# Reading an antibody interface with Hfq

The target is the bacterial RNA-binding protein Hfq: MSKKINIQDVFLNHLRKKRIPMTVYLVNGVKIEGVIKGFDNFVIIMKDESQKMIYKHAISTIEPSEEILELEMN

The starting antibody Fv, numbered sequentially along each chain, is: VH: QVQLQESGAEVMKPGASVKISCKATGYKFKIGRLEWVKQRPGHGLEWIGEILTLARKSYYNEKFKGKATFTADTSSNTAYMQLSSLTSEDSAVYYCARHHMGMDYWGQGTTLTVSS VL: DIELTQSPATLSVTPGDSVSLSCRASQSVETSLHWYQQKSHESPRLLIKYASSLQSGIPSRFSGSGSGTDFTLSINSVETEDFGMYFCQQSYVVPDTFGGGTKLEIK

Backbone model:
């Protein structure tokens, strides 16, 4: 069986492992800043001073504060 | 070393369009977030919007939707704001500014005068 | 939109005085509130980021405090180069907004 590369998972896991600060733009215009602590198919857990759970379908854009990892796609 | 160089002052007639440029040096423009701000005497500072260069996503203040359009050219490290259907209300100084934990570097400002 | 109300509108002081400038938000912006200085015929300059963090290159006589809706910019022992306009700005929710400004002028 071949594995499919999930670009979202690669991107999020890189931000989590490297503890790269990021800004999450919500569809309602709110901007949430912090470091990603974990995620699954439906949510992202972020932390700055407090933990926040963000539903993925409420997200418009994720902007890292640092250089983007080159994404490997196979 | 970060510098934002805006295009020069413009004098325009009502109904015209203008394109203001903002050339960036000293940082990685492709992954940057750039803000556009309007300043008129008596009206303070107004946020027009921002462009997230990597995501190719723009967010506009609703007041400027249809008035302002943002673009960016990563090959020349230059952002642009086009203002359409100019009126005297568009006479102002327009700034570009880099956002990196606040608007930490600003262009010198572009003065736009719209007169009949 | 989040309205930012700055007070006072004008603050007249003698160099050496210590002052505090207020910025109040119409709803919580958490700590996504920044302070700028603008002198005549110049672009704004970032002073304080995220309510309390001093921007690199800014003199330590500037400080910021607050969270939520109430924010303060403090200048300890005002110097002659500090006179000008001061603006707060929130980046918590689109659209970003600026306060109306406080003019710091010589008495």
């Amino acid at each position: 069986m071949s594995k499919k590369i999930n670009i979202q998972d690669v991107f999020l896991n890189h931000l989590r492992k490297k503890r790269i600060p990021m800004t999450v733009y919500l569809v309602n215009g709110v901007k949430i800043e912090g470091v990603i602590k974990g995620f699954d198919n439906f949510v992202i857990i972020m932390k700055d001073e407090s933990q926040k759970m963000i539903y993925k379908h409420a997200i418009s854009t994720i902007e890292p504060s640092e250089e983007i990892l080159e994404l490997e796609m196979n | 070393q970060v510098q934002l160089q805006e295009s020069g002052a413009e004098v325009m007639k009502p109904g015209a369009s203008v394109k203001i440029s903002c050339k960036a040096t000293g940082y990685k423009f492709k992954i940057g977030r750039l803000e556009w701000v309007k300043q008129r005497p008596g009206h303070g500072l107004e946020w027009i919007g921002e462009i997230l260069t990597l995501a190719r996503k723009s967010y506009y203040n609703e007041k400027f939707k249809g008035k302002a359009t943002f673009t960016a050219d990563t090959s020349s490290n230059t952002a642009y704001m086009q203002l359409s259907s100019l009126t005297s209300e568009d006479s102002a100084v327009y700034y570009c500014a880099r956002h990196h934990m606040g608007m930490d570097y600003w262009g010198q400002g572009t003065t736009l005068t719209v007169s009949s | 939109d989040i309205e930012l109300t700055q007070s006072p509108a004008t603050l007249s002081v003698t160099p050496g005085d210590s002052v505090s400038l207020s910025c109040r938000a119409s709803q919580s912006v958490e700590t996504s509130l920044h302070w700028y200085q603008q002198k005549s015929h110049e672009s704004p300059r970032l002073l304080i980021k995220y309510a309390s963090s001093l921007q690199s290159g800014i003199p330590s006589r500037f400080s910021g405090s607050g969270s939520g809706t109430d924010f303060t910019l403090s200048i300890n022992s005002v110097e002659t180069e500090d006179f000008g306009m001061y603006f707060c700005q929130q980046s918590y929710v689109v659209p970003d907004t600026f306060g109306g400004g406080t003019k710091l002028e010589i008495k």

All the structures and binding outcomes here come from computation, and none has been measured.

## The charged contacts around target K31

Would R to S at heavy-chain position 33 compromise the antibody's hold? Yes, the predicted hold weakens. The arginine hydrogen-bonds to target Y25 and forms a salt bridge with target E63, although it sits near the like charge of target K31. With serine, the antibody cannot be placed reliably, suggesting that arginine's reach is worth more than the repulsion costs.

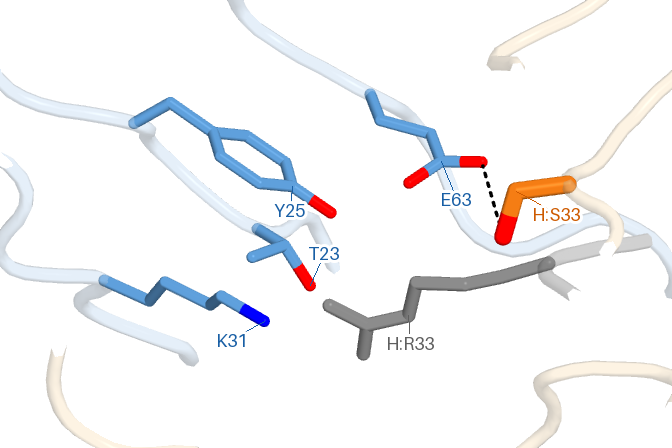
Heavy-chain R to S at position 33, with the old side chain gray, the new one orange, and target T23, Y25, K31 and E63 blue. Throughout, dashed lines are the polar contacts of just the one model drawn; some don't hold up in repeat predictions, and the text doesn't count them.

Are V to T at light-chain position 93 and D to S at light-chain position 96 harmful or helpful together? Harmful, by prediction. The valine rests against target G29 and V30, while the aspartate pairs with target K31. The mutant has no dependable binding arrangement, and either the added polarity or the missing charge could be responsible.

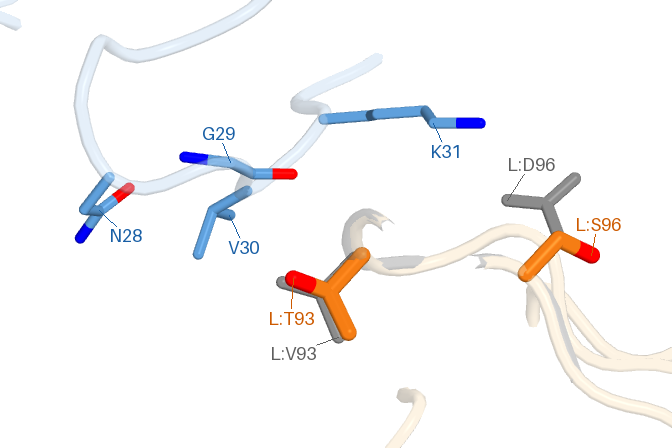
Light-chain V to T at 93 and D to S at 96, laid onto the earlier pose beside target N28, G29, V30 and K31.

Does V to Q at light-chain position 94 tend to improve or spoil binding? It is expected to spoil it. Valine lies against target G29, and their backbones share a hydrogen bond. Glutamine could in principle keep that bond, but its complex is uncertain; perhaps a long polar side chain fits poorly where backbones come so close.

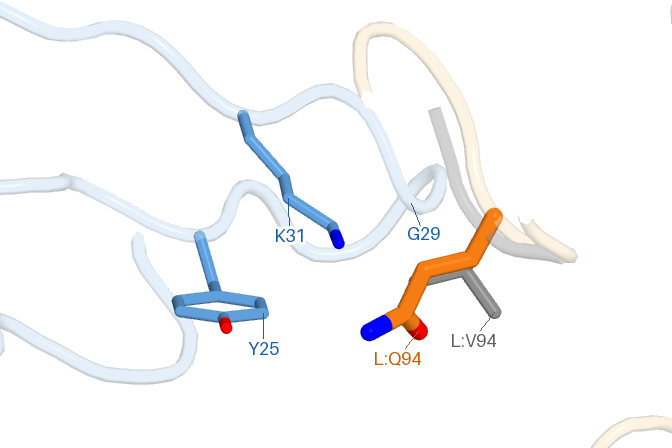
Light-chain V to Q at 94, laid onto the earlier pose near target Y25, G29 and K31.

Would M to F at heavy-chain position 101, with V to I at light-chain position 93, count as affinity maturation? Yes, computed affinity rises, and both edits are carried forward. The methionine, in CDR-H3, has no consistent partner, whereas phenylalanine settles against target P21 and S65. Isoleucine keeps valine's contacts with target G29 and V30. The ring's new packing is a tempting explanation, but neither edit is tested alone.

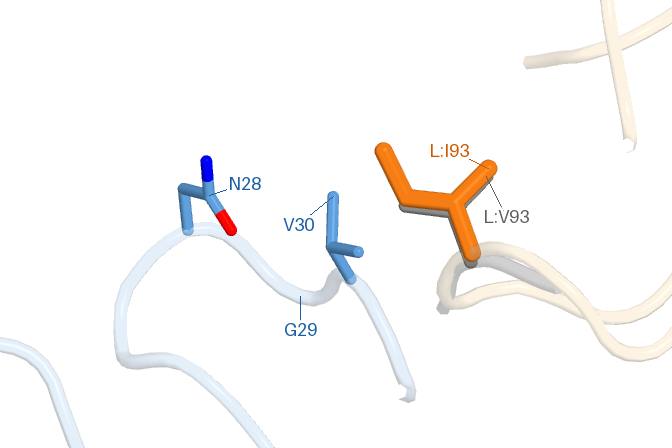
Light-chain V to I at 93, beside target N28, G29 and V30.

Does binding survive D to Q at light-chain position 96 intact? No, it is predicted to fall far below that of the best design so far. Neutral glutamine cannot replace the salt bridge to target K31, and no convincing pose emerges. Together with the earlier serine mutant, this points to a need for negative charge here.

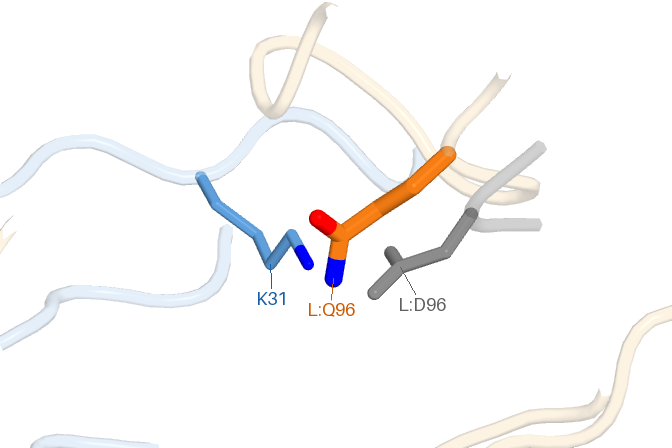
Light-chain D to Q at 96, with target K31.

## The light-chain CDR1 loop

Do E to S at light-chain position 30 and T to S at light-chain position 31 push affinity up or down? Neither way, the prediction suggests, and the edits are not kept. Position 30 gives up a salt bridge with target K52 but also escapes the like charge of target D48. Position 31 goes from grazing target E49 to hydrogen-bonding with it. These gains and losses may cancel.

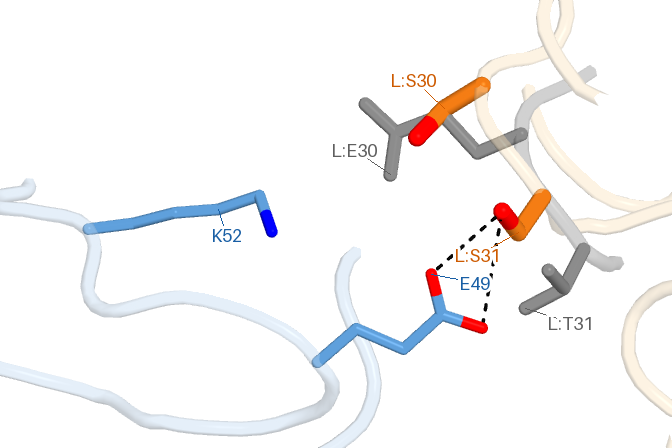
Light-chain E to S at 30 and T to S at 31, with target E49 and K52.

## In and around heavy-chain CDR2

Would E to I at heavy-chain position 50 loosen the antibody's grip? Yes, the modelled grip weakens greatly. Glutamate lies against target Y25, hydrogen-bonds to it and forms a salt bridge with target K31. Isoleucine can supply neither polar interaction, which probably explains why the mutant finds no reliable seat.

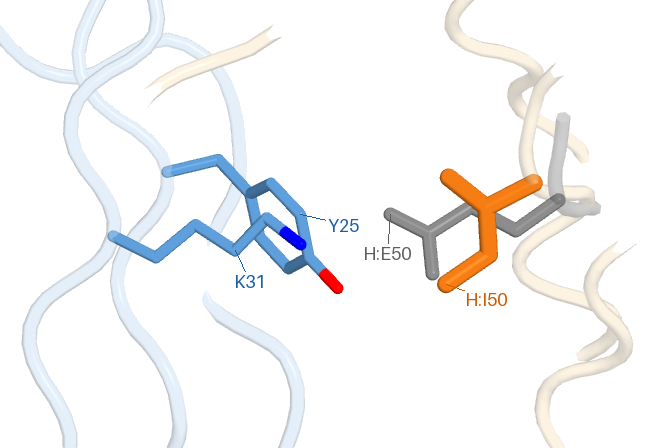
Heavy-chain E to I at 50, with target Y25 and K31.

Is L to F at heavy-chain position 54 harmful or helpful to the complex? It is predicted to help, and it joins the best design so far. Leucine touches target P64, while phenylalanine also reaches target F11 and I68, a nonpolar patch that plausibly suits a broad ring. The backbones of heavy-chain T53, F54 and A55 gain hydrogen bonds to target E63. Some packing is lost elsewhere, including that of heavy-chain L52 on target T61, so the benefit may reflect a resettled loop as well as the ring.

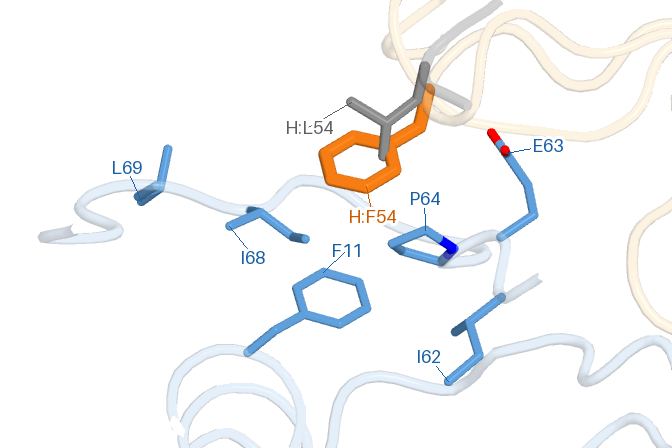
Heavy-chain L to F at 54, among target F11, E63, P64 and I68.

Do G to F at heavy-chain position 32 and L to Y at heavy-chain position 52 improve or spoil binding? They spoil predicted binding badly. The glycine's backbone hydrogen-bonds to target E63, and the leucine sits against target Y25 and E63. With both rings added, no trustworthy placement remains. Crowding seems likely, though neither edit can be blamed separately.

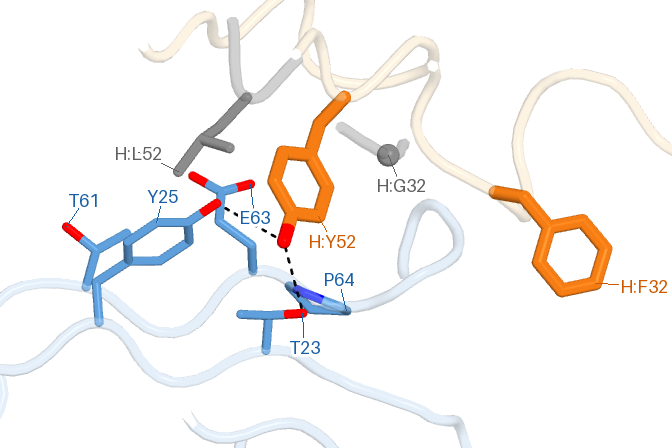
Heavy-chain G to F at 32 and L to Y at 52, near target Y25, T61, E63 and P64.

## Side chains facing the target's strands

Would Y to L at light-chain position 92 mature affinity? No, computed affinity erodes sharply. The backbone hydrogen bond to target K31 persists, but leucine loses tyrosine's contact with target V30. Nearby, packing against target G29 passes from light-chain I93 to V94. Being hydrophobic is apparently not enough here; the ring's reach or flat face may be what counts.

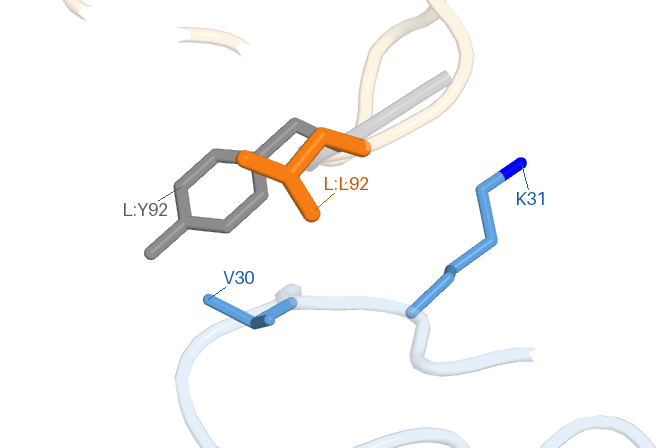
Light-chain Y to L at 92, with target V30 and K31.

Does binding come through F to Y at heavy-chain position 54 and Y to N at light-chain position 92 intact? No, it is expected to weaken severely. The new tyrosine retains phenylalanine's contacts with target F11, E63, P64 and I68. Asparagine, like leucine before it, keeps the backbone bond to target K31 and loses target V30. That casts suspicion on position 92, although a cost from the added hydroxyl at 54 cannot be excluded.

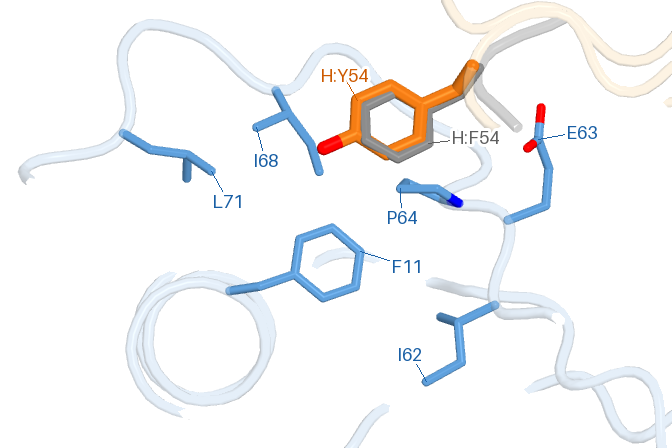
Heavy-chain F to Y at 54, among target F11, E63, P64 and I68.

Which way does Y to R at heavy-chain position 59 push affinity? Far down, by prediction. Tyrosine leans on target Y25 and hydrogen-bonds to target T61. Arginine still touches Y25, adds a hydrogen bond to it and pairs with target E63. However, the antibody shifts, and heavy-chain K28 loses its packing and salt bridge with target E67. The new bonds may come at the price of a poorer overall fit.

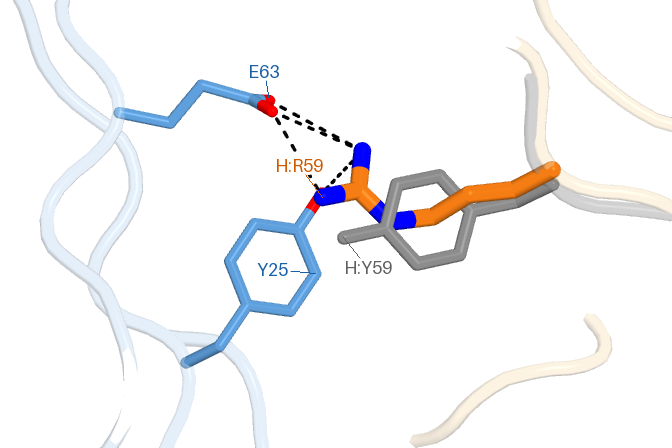
Heavy-chain Y to R at 59, with the old binder laid onto the new pose beside target Y25 and E63.

Would L to G at heavy-chain position 52 compromise the hold? Unlikely; the modelled hold tightens, and glycine is carried forward. Leucine's packing against target Y25 and E63 dwindles to a faint touch on E63. The salt bridge from heavy-chain K28 to target E67 also goes, as does a hydrogen bond from heavy-chain K57 to target T61. The contacts do not explain this gain, though glycine might relieve crowding or loop strain.

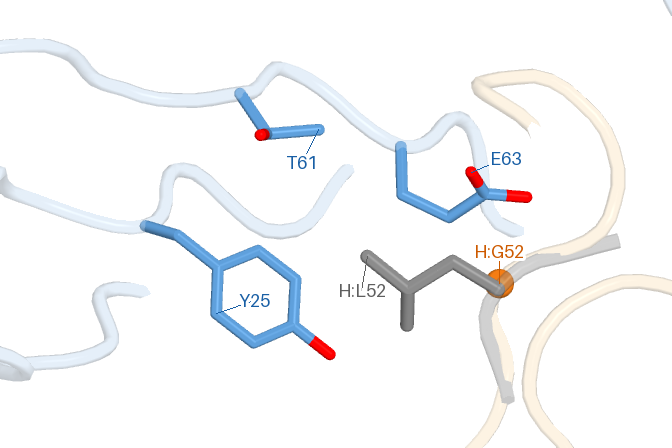
Heavy-chain L to G at 52, with target Y25, T61 and E63.

Does Y to F at light-chain position 92 harm or help the complex? Neither; it is computed to be roughly neutral, so tyrosine stays. Phenylalanine preserves both the contact with target V30 and the backbone bond to target K31. Set beside leucine and asparagine, it suggests that the ring matters and the hydroxyl is dispensable.

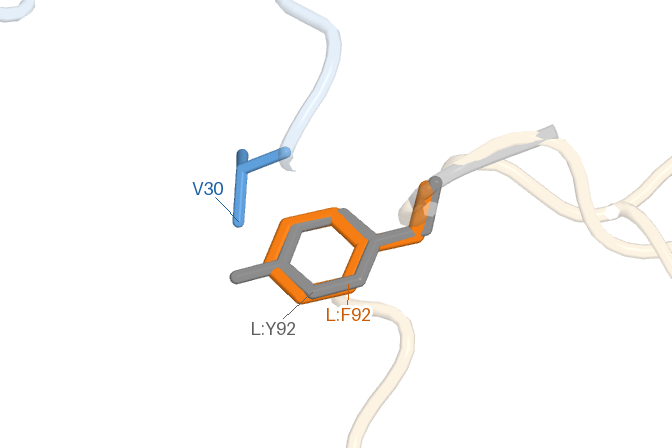
Light-chain Y to F at 92, with target V30.

## Along the target from S60 to E67

Does F to K at heavy-chain position 29 tend to improve or spoil binding? It improves predicted binding and enters the best design so far. Phenylalanine makes no lasting contact with the target, whereas lysine forms a salt bridge with target E66, in an acidic loop that should welcome positive charge. Heavy-chain F54 also trades packing on target F11 and I68 for E63, E66 and E67, so the salt bridge may be only part of the reason.

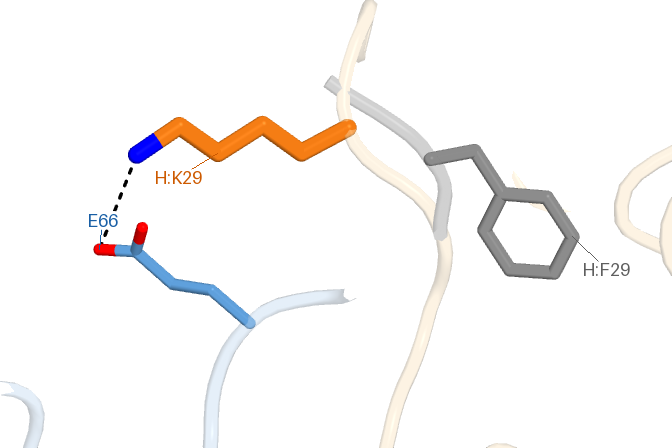
Heavy-chain F to K at 29, with target E66.

Would Y to F at heavy-chain position 59 be an affinity-maturing edit? No, expected affinity stays about level, and tyrosine is retained. Phenylalanine loses the hydrogen bond to target T61 but still rests on target Y25. Given the arginine result, an aromatic ring seems more valuable here than that bond.

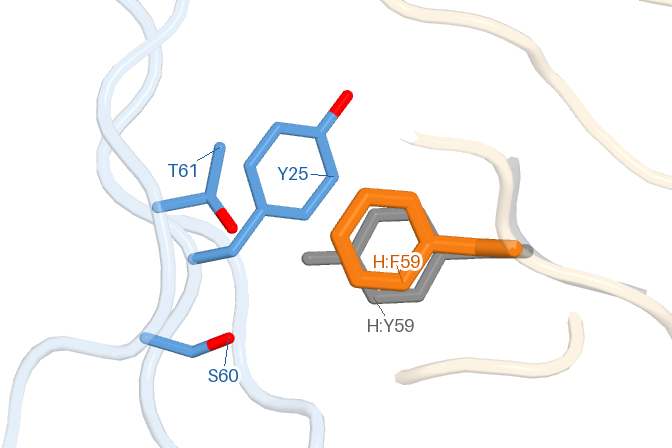
Heavy-chain Y to F at 59, with target Y25, S60 and T61.

## The whole interface

The best design overall is predicted to bind far better than the start. It carries heavy-chain F to K at position 29, L to G at 52, L to F at 54 and M to F at 101, plus light-chain V to I at 93.

Its sequence is: VH: QVQLQESGAEVMKPGASVKISCKATGYKKKIGRLEWVKQRPGHGLEWIGEIGTFARKSYYNEKFKGKATFTADTSSNTAYMQLSSLTSEDSAVYYCARHHFGMDYWGQGTTLTVSS VL: DIELTQSPATLSVTPGDSVSLSCRASQSVETSLHWYQQKSHESPRLLIKYASSLQSGIPSRFSGSGSGTDFTLSINSVETEDFGMYFCQQSYIVPDTFGGGTKLEIK

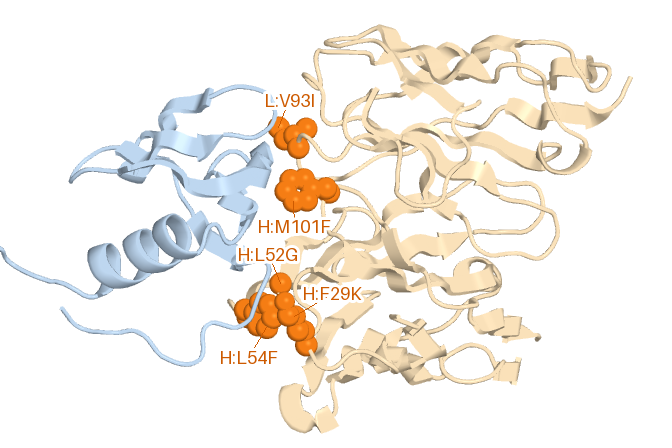
The final complex, with the target pale blue, the binder pale orange, and side chains that differ from the start as orange spheres.

What, then, does Hfq want from a binder? The predictions favor acidic side chains at heavy-chain 50 and light-chain 96 to meet target K31. They also favor arginine at heavy-chain 33, which in the final complex bonds to target T23, Y25 and E33, and lysine at heavy-chain 29 opposite target E66.

Around those charges, they favor aromatic rings at light-chain 92 against target V30 and at heavy-chain 59 against target Y25, with or without a hydroxyl. Phenylalanine suits heavy-chain 54 near target P64, with glycine at 52 in the same loop, whose backbone bonds to target E63. Valine suits light-chain 94 beside target G29. Heavy-chain F101 and light-chain I93 are supported only as a pair.

The predictions argue against neutralizing the partners of target K31, giving up the rings at light-chain 92 or heavy-chain 59, putting glutamine at light-chain 94, or adding bulk at heavy-chain 32 and 52 together.